# Changes to an antibody Fv against an I42 family protease inhibitor

The binder covers a patch of loops and short strand segments on a protease inhibitor I42 family protein from Oceanirhabdus seepicola. This surface combines three consecutive aromatic residues, a charged loop with two aspartates, and a strand arginine.

Target sequence: MCEKYLKEKKGTISILPFIPYYLKVGEDFVIELKENHFSSFRWHLSNYDRDLISLISKKSFDLAPIHILGRKHIVIWKFRSFYYGKITLQFNLYRSWEGINSSVEKLIYYITII

Starting Fv: VH: QVQLTESGPGLVAPSQSLSITCTVSGFSLSDKNVHWVRQPPGKGLEWLVVILSDGSTYYNSALKSRLSISKDNSKSQVFLKMNSLQTDDTAMYYCARLGNSGYWGQGTTLTVSS VL: DIELTQSPATLSVTPGDSVSLSCRASQSVGDLLHWYQQKSHESPRLLIKYASESMSGIPSRFSGSGSGTDFTLSINSVETEDFGMYFCQQTGSRQLTFGGGTKLEIK

Computed backbone of the complex, before any changes:
Amino acid sequence: MCEKYLKEKKGTISILPFIPYYLKVGEDFVIELKENHFSSFRWHLSNYDRDLISLISKKSFDLAPIHILGRKHIVIWKFRSFYYGKITLQFNLYRSWEGINSSVEKLIYYITII
Amino acid sequence: QVQLTESGPGLVAPSQSLSITCTVSGFSLSDKNVHWVRQPPGKGLEWLVVILSDGSTYYNSALKSRLSISKDNSKSQVFLKMNSLQTDDTAMYYCARLGNSGYWGQGTTLTVSS
Amino acid sequence: DIELTQSPATLSVTPGDSVSLSCRASQSVGDLLHWYQQKSHESPRLLIKYASESMSGIPSRFSGSGSGTDFTLSINSVETEDFGMYFCQQTGSRQLTFGGGTKLEIK
């Protein structure tokens, strides 16, 4: 793993889809999503509760040993809480020009800030 | 469009009780937190209370003995009650969604005077 | 509850001056400290979130810094529309608090 990838995750909590998480206000959390850099499919975040959280960074990192068919990247979506409450985040995988109705995969994250 | 509108009595005598209603539109109270904040004339903002989307409440500790908040999700209304009013409770009272969205009502003035 | 102390209470300045407004928390709030502007007869407007992140549409002359307990809002080259009240607010606890405010007024 590259040094920049580890630095981006420092002091954060990584969360998995479909599993409810209970996080304290002030904890940054990350969602890690894989994308094929040479394909046109990208993860898109639907509307979310901007009263409770902010997306503070979105950065891509190479998975070094992958170079036969295409490069895979980890995209880190980092969020910071503003206040207490329940949040649902939805990500869809599709080509940007085709829109969400063309989505080939959906991930849902359940977070409660306590 | 998101809108919050306060309505209240305007003028109240000392020792009486205040009841203010916040009517919301453009969002559901089951999805969003609503806060109450007041501002005495020419002075700073004082946070009073929040009611969360799930109905949980947190109060300003100094005022907790005199405050209560409730809501009716089906009527899109949030209710603030404050007992034992004194002249220093004279202020503009706002209901608001805080955070990135930052939606505030226009406020309603309460004057406590004999 | 976390107390927020703002200083000075009043800043009298000439347009074009640069100023710094202070906010001190009674205990650490990390970077969960936010700045609001309120002009006369208006509702407050969020300027800076998370100590240093400017809201969309906020002029670049506004900037925030600090973490933990000591925070600063800086305004480079104050313009006439900048006069009004400035408040810090913390969201590091369930009981939110605002600072007492700093009034920015024309000298």
């Amino acid at each position: 793993m590259c040094e920049k990838y580890l630095k981006e995750k420092k002091g954060t909590i990584s969360i998995l889809p479909f599993i409810p998480y209970y996080l304290k206000v002030g904890e940054d959390f990350v969602i890690e999503l894989k994308e094929n850099h040479f394909s046109s499919f990208r993860w898109h975040l639907s509307n979310y509760d901007r009263d409770l959280i902010s997306l503070i960074s979105k950065k891509s990192f190479d998975l070094a040993p992958i170079h036969i068919l295409g490069r895979k990247h980890i995209v880190i979506w980092k969020f910071r809480s503003f206040y207490y409450g329940k949040i649902t985040l939805q990500f869809n995988l599709y080509r940007s020009w085709e829109g969400i109705n063309s989505s080939v995969e959906k991930l849902i994250y359940y977070i409660t800030i306590i | 469009q998101v809108q919050l509108t306060e309505s209240g009595p305007g003028l109240v005598a000392p020792s009486q009780s205040l009841s203010i209603t916040c009517t919301v539109s453009g969002f559901s109270l089951s999805d969003k937190n609503v806060h109450w904040v007041r501002q005495p004339p020419g002075k700073g903002l004082e946070w009073l209370v929040v009611i969360l989307s799930d109905g949980s409440t947190y109060y300003n500790s100094a005022l907790k003995s005199r405050l209560s908040i409730s809501k009716d999700n089906s009527k899109s209304q949030v209710f603030l009650k404050m007992n034992s009013l004194q002249t220093d409770d004279t202020a503009m009272y706002y209901c608001a969604r805080l955070g990135n969205s930052g939606y505030w009502g226009q406020g309603t003035t309460l004057t406590v005077s004999s | 509850d976390i107390e927020l102390t703002q200083s000075p209470a009043t800043l009298s300045v000439t347009p074009g001056d640069s100023v710094s407004l202070s906010c001190r928390a009674s205990q650490s709030v990390g970077d969960l400290l936010h700045w609001y502007q309120q002009k006369s007869h208006e509702s407050p407007r969020l300027l800076i979130k998370y100590a240093s992140e400017s809201m969309s549409g906020i002029p670049s002359r506004f900037s925030g810094s600090g973490s933990g307990t000591d925070f600063t809002l800086s305004i480079n080259s104050v313009e006439t529309e900048d006069f009004g009240m400035y408040f810090c607010q913390q969201t590091g606890s369930r009981q939110l608090t605002f600072g007492g405010g700093t009034k920015l007024e024309i000298k």

All structures and effects come from computational prediction, with nothing measured in the laboratory. Numbering is sequential along each chain, and residues without a chain label belong to the target.

Initially, the heavy chain engages the charged loop at Asp49, Arg50 and Asp51. The light chain covers Arg80 and Phe82, and both chains meet Tyr83 and Tyr84. Each mutant is compared with the parent sequence, meaning the best design so far.

## Light-chain T91S/G92D

Light-chain Thr91 packs against Phe82 and hydrogen-bonds to its backbone, while light-chain Gly92 grazes Val25 and Tyr84. The pair of changes is predicted to be strongly deleterious. No reliable complex emerges, so contacts cannot explain why.

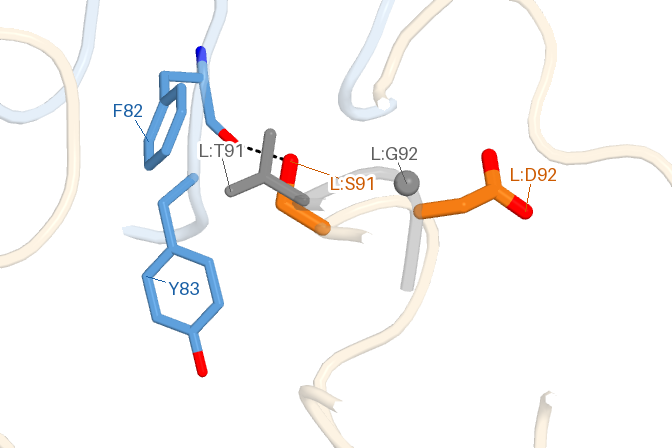
Light-chain T91S/G92D is shown with old side chains in gray, new ones in orange, and target Phe82 and Tyr83 in blue. Only one of the repeated predictions is pictured each time, with dashes for its possible hydrogen bonds; the text counts only contacts that most of the models share.

## Heavy-chain G99L and light-chain D31W/R94Y

Heavy-chain Gly99 lightly contacts Arg50, Asp51 and Phe82. Light-chain Asp31 forms a salt bridge with Arg80, and light-chain Arg94 contacts Tyr83 and Tyr84. This mutant is predicted to be strongly deleterious. Its placement is uncertain, possibly because the bulky replacements fit poorly.

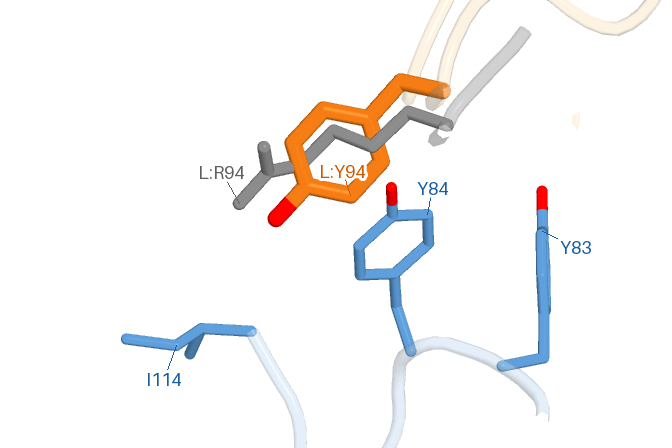
Light-chain R94Y is shown with target Tyr83, Tyr84 and Ile114.

## Light-chain K49Q/Y50L/S93K

Light-chain Lys49 and Tyr50 both hydrogen-bond to Ser54, and the tyrosine also covers Arg80 through Phe82. Light-chain Ser93 brushes Tyr83 and Tyr84. The predicted effect is deleterious. The leucine keeps packing against Arg80 and Phe82, but the original hydrogen bonds from light-chain positions 49 and 50 disappear, which may contribute.

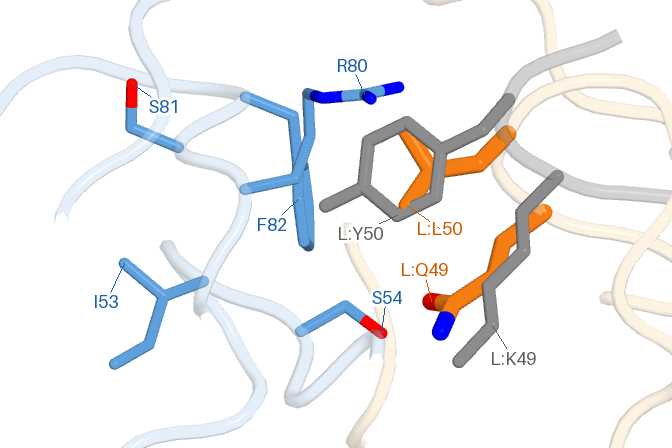
Light-chain K49Q/Y50L appears beside target Ser54, Arg80 and Phe82.

## Heavy-chain G99F and light-chain D31S/R94L

Heavy-chain Gly99 borders the charged loop, light-chain Asp31 pairs with Arg80, and light-chain Arg94 rests on Tyr84. Replacing them is predicted to be strongly deleterious. Again no dependable complex forms, suggesting that the glycine, the arginine or both are hard to replace.

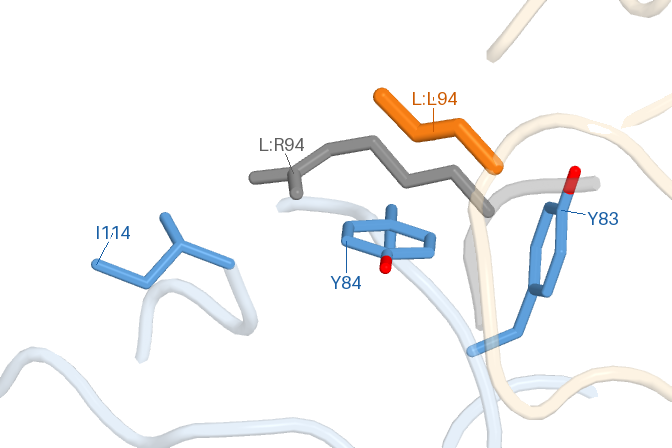
Light-chain R94L is drawn with target Tyr83, Tyr84 and Ile114.

## Heavy-chain S101I and light-chain Y50H/S93G

Heavy-chain Ser101 hydrogen-bonds to Asp51, light-chain Tyr50 spans Ser54 and Arg80 through Phe82, and light-chain Ser93 makes little contact. Together the changes are predicted to be strongly deleterious. The binding geometry is unresolved, although isoleucine's lack of a hydroxyl for Asp51 is one plausible cause.

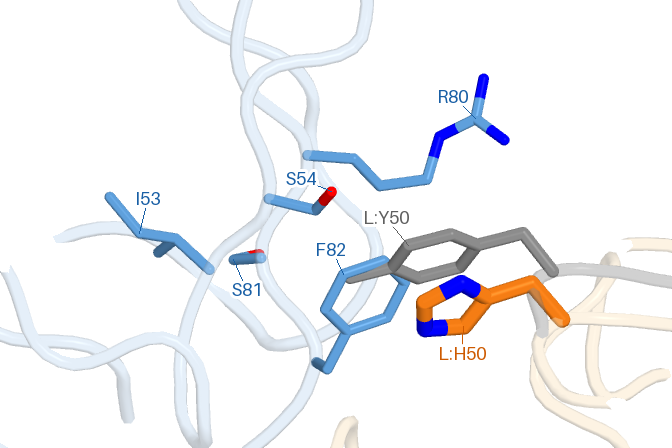
Light-chain Y50H is shown near target Ser54, Arg80 and Phe82.

## Heavy-chain K32A/N100Y

Heavy-chain Lys32 forms a salt bridge with Asp49, and heavy-chain Asn100 hydrogen-bonds to Ser54 and the backbones of Arg50 and Ile53. A strongly deleterious effect is predicted. The Fv cannot be placed reliably, perhaps because two polar attachments change at once.

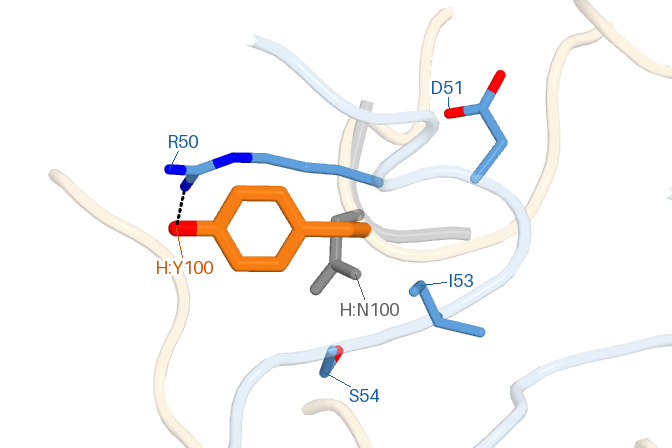
Heavy-chain N100Y appears with target Arg50, Asp51, Ile53 and Ser54.

## Heavy-chain L52F/N100M and light-chain L96P

Heavy-chain Leu52 scarcely reaches Tyr83 and Tyr84, heavy-chain Asn100 bonds to Arg50, Ile53 and Ser54, and light-chain Leu96 lies against Tyr83. This mutant is predicted to be beneficial and becomes the parent sequence.

The phenylalanine packs against both tyrosines, and the proline keeps the Tyr83 contact. The methionine gives up side-chain hydrogen bonds but retains the backbone bond to Arg50 and lies against Arg50, Ser54 and Phe82. Better aromatic packing may explain the gain, though no change is tested alone.

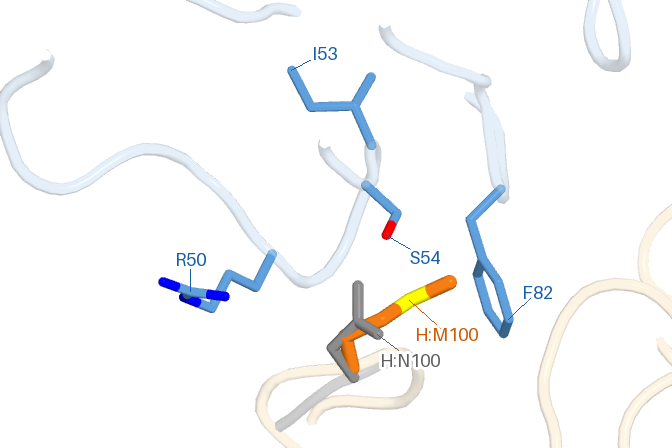
Heavy-chain N100M is shown among target Arg50, Ile53, Ser54 and Phe82.

## Heavy-chain R97H and light-chain H34L/Y50D

Heavy-chain Arg97 forms a salt bridge with Asp51, while light-chain His34 and Tyr50 both pack against Phe82. The combination is predicted to be strongly deleterious. No trustworthy arrangement results, plausibly because a charge pair and two rings are removed together.

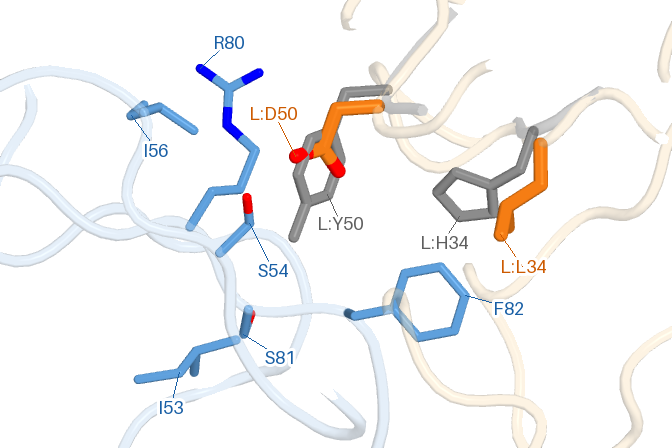
Light-chain H34L/Y50D is overlaid on the parent's pose, with target Ser54, Arg80 and Phe82.

## Light-chain Y50V/T91P

Light-chain Tyr50 hydrogen-bonds to the backbones of Arg80 and Ser81, and light-chain Thr91 to that of Phe82. These changes are predicted to be deleterious. The Fv shifts, leaving the valine against Phe82 and the proline against Tyr83. Neither side chain can hydrogen-bond, which probably loosens the hold on this segment.

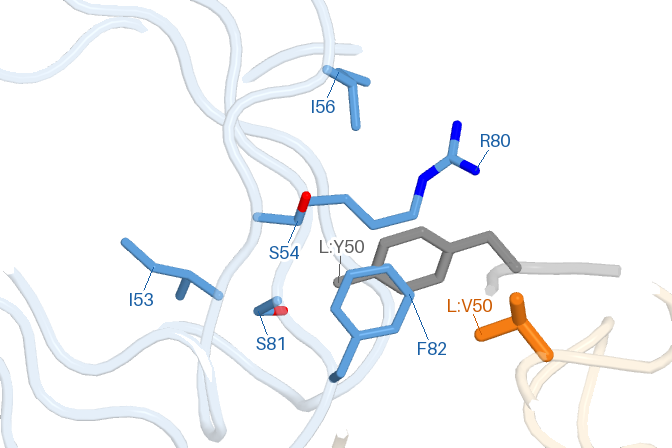
Light-chain Y50V is drawn beside target Ser54, Arg80, Ser81 and Phe82.

## Heavy-chain R97Y and light-chain D31Y/P96L

Heavy-chain Arg97 pairs with Asp51, light-chain Asp31 pairs with Arg80, and light-chain Pro96 touches Tyr83. The predicted effect is strongly deleterious. The leucine still meets Tyr83, but light-chain Tyr31 finds no stable partner. Heavy-chain Tyr97 hydrogen-bonds to Asp51, probably a poor substitute for a positive charge.

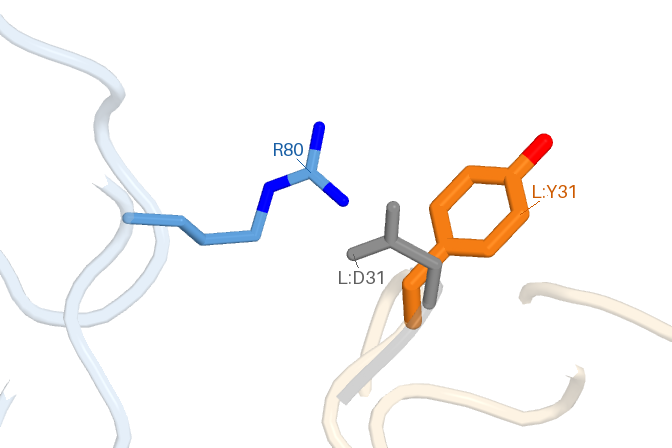
Light-chain D31Y is shown with target Arg80.

## Light-chain D31S/G92Y

Light-chain Asp31 forms its salt bridge with Arg80, and light-chain Gly92 only skims Val25 and Tyr84. The pair is predicted to be beneficial and is carried forward. The serine makes no lasting contact, while light-chain Tyr92 hydrogen-bonds through its backbone to Tyr84. That salt bridge thus appears dispensable here, and the new bond may help.

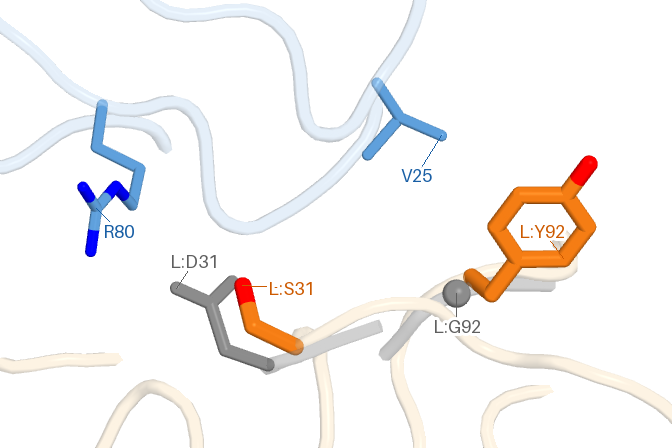
Light-chain D31S/G92Y appears with target Val25 and Arg80.

## Light-chain L32R/H34F/S93T

Light-chain Leu32 covers Val25 and Gly26, light-chain His34 meets Phe82, and light-chain Ser93 grazes Tyr83 and Tyr84. This mutant is predicted to be strongly deleterious. Its pose is too uncertain to interpret, though larger side chains might crowd the interface.

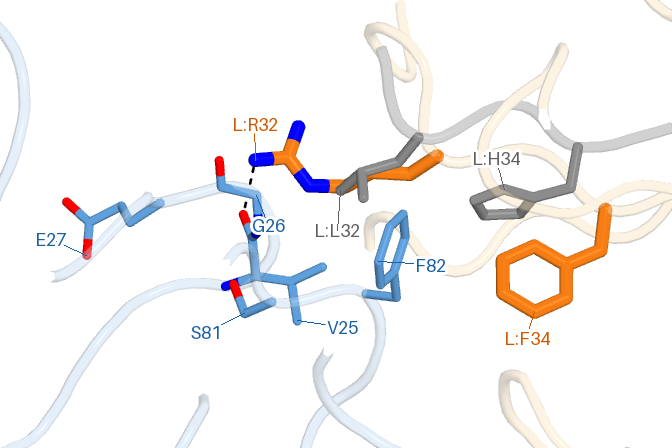
Light-chain L32R/H34F is shown near target Val25, Gly26 and Phe82.

## Heavy-chain D31E/R97W

Heavy-chain Asp31 sits at the edge of Asp49, and heavy-chain Arg97 pairs with Asp51. Changing both is predicted to be strongly deleterious. The glutamate remains peripheral, and the tryptophan packs against Asp51 without balancing its charge. Heavy-chain Lys32 gains a salt bridge to Asp51, apparently without making up for the arginine.

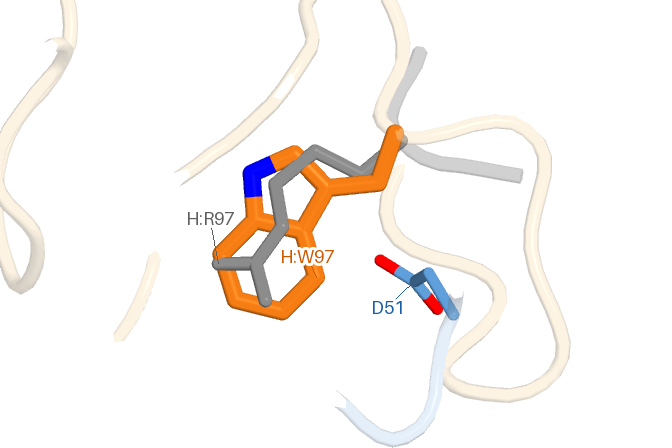
Heavy-chain R97W is drawn with target Asp51.

## Light-chain Y50S/E53K

Light-chain Tyr50 covers Ser54 and Arg80 through Phe82, while light-chain Glu53 forms a salt bridge with Arg80. A deleterious effect is predicted. The serine reaches only Phe82, and the lysine has no steady partner. Reduced packing and a reversed charge near Arg80 are both likely costs.

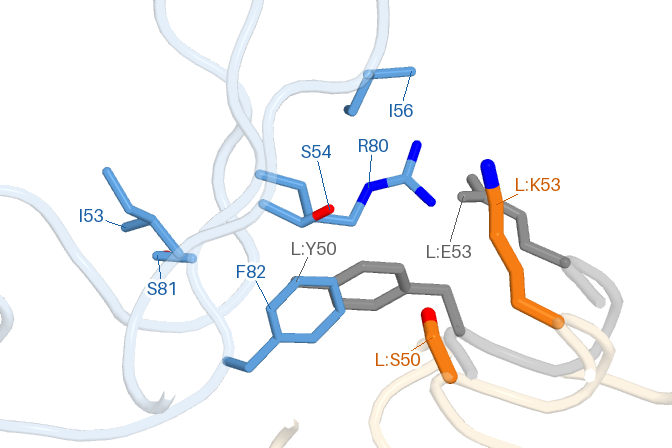
Light-chain Y50S/E53K appears beside target Ser54, Arg80 and Phe82.

## Heavy-chain M100N and light-chain L32S/Y50H

Heavy-chain Met100 lies against Arg50 and Ser54, light-chain Leu32 against Val25 and Gly26, and light-chain Tyr50 against Ser54 and Arg80 through Phe82. The set is predicted to be beneficial and gives the new parent sequence.

The restored asparagine hydrogen-bonds to the backbones of Arg50 and Asp51. The histidine packs against Gly26, Arg80 and Phe82 and hydrogen-bonds to Arg80, while the serine makes only slight contact. Elsewhere, light-chain Tyr92 gains Lys24, and heavy-chain Lys32 loses its Asp49 salt bridge. Y50H also occurs in an earlier, strongly deleterious mutant, so the accompanying changes appear to matter.

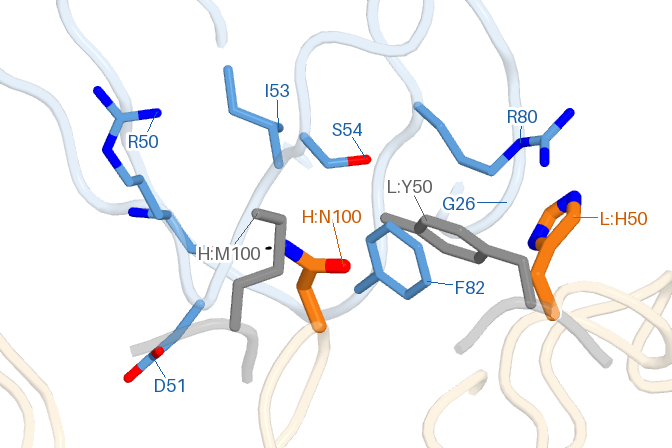
Light-chain Y50H and heavy-chain M100N are shown with target Gly26, Arg50, Asp51, Arg80 and Phe82.

## Heavy-chain F52E and light-chain Y92D

Heavy-chain Phe52 packs against Tyr83 and Tyr84, and light-chain Tyr92 against Lys24. This mutant is predicted to be strongly deleterious. The aspartate makes a backbone hydrogen bond to Tyr84, but the glutamate merely brushes Tyr84 and Gly85. Carboxylates probably cannot replace the packing surface of the two rings.

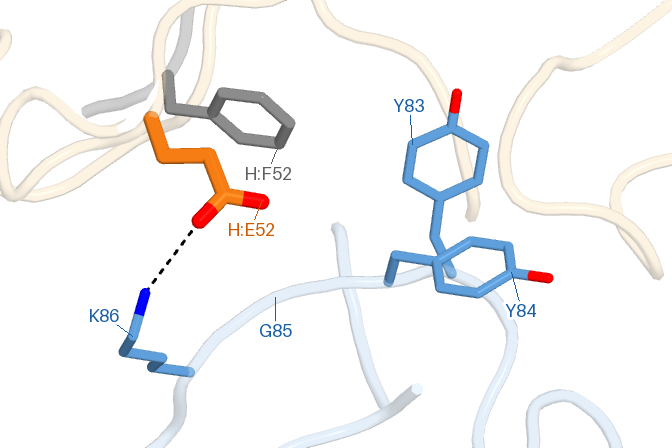
Heavy-chain F52E is drawn with target Tyr83, Tyr84, Gly85 and Lys86.

## Heavy-chain L52F and light-chain D31S/L32S/Y50H/G92Y/L96P combined

The best design carries these net changes, with heavy-chain position 100 back at asparagine. Together they are predicted to be strongly beneficial relative to the start, and the interface is modelled with confidence.

Final Fv: VH: QVQLTESGPGLVAPSQSLSITCTVSGFSLSDKNVHWVRQPPGKGLEWLVVIFSDGSTYYNSALKSRLSISKDNSKSQVFLKMNSLQTDDTAMYYCARLGNSGYWGQGTTLTVSS VL: DIELTQSPATLSVTPGDSVSLSCRASQSVGSSLHWYQQKSHESPRLLIKHASESMSGIPSRFSGSGSGTDFTLSINSVETEDFGMYFCQQTYSRQPTFGGGTKLEIK

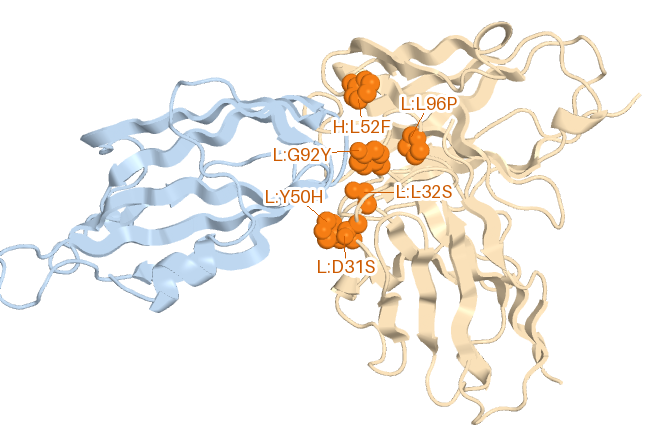
The final complex shows the target in pale blue and the binder in pale orange, with side chains that differ from the start as orange spheres.

## What the target wants from a binder

At target Asp51, the predictions favor a positive charge supported by small polar groups: heavy-chain Arg97 for the salt bridge and heavy-chain Ser101 for a hydrogen bond. Heavy-chain position 100 accommodates asparagine or methionine, either of which bonds to the loop's backbone.

The aromatic stretch appears to prefer rings and close packing. Heavy-chain His35 and Phe52, with light-chain Pro96, surround target Tyr83, and light-chain Arg94 lies against Tyr84. Target Phe82 is held by light-chain His34, a hydrogen bond from light-chain Thr91, and tyrosine or histidine at light-chain position 50. Nearby, light-chain Glu53 complements Arg80 and light-chain Tyr92 covers Lys24, while light-chain positions 31 and 32 tolerate serine.

The predictions disfavor replacing heavy-chain Arg97 or light-chain Arg94, adding bulk at heavy-chain Gly99, removing the ring at light-chain position 50, and placing acids at heavy-chain position 52 or light-chain position 92. Because every mutant combines changes, each single-position preference remains an inference.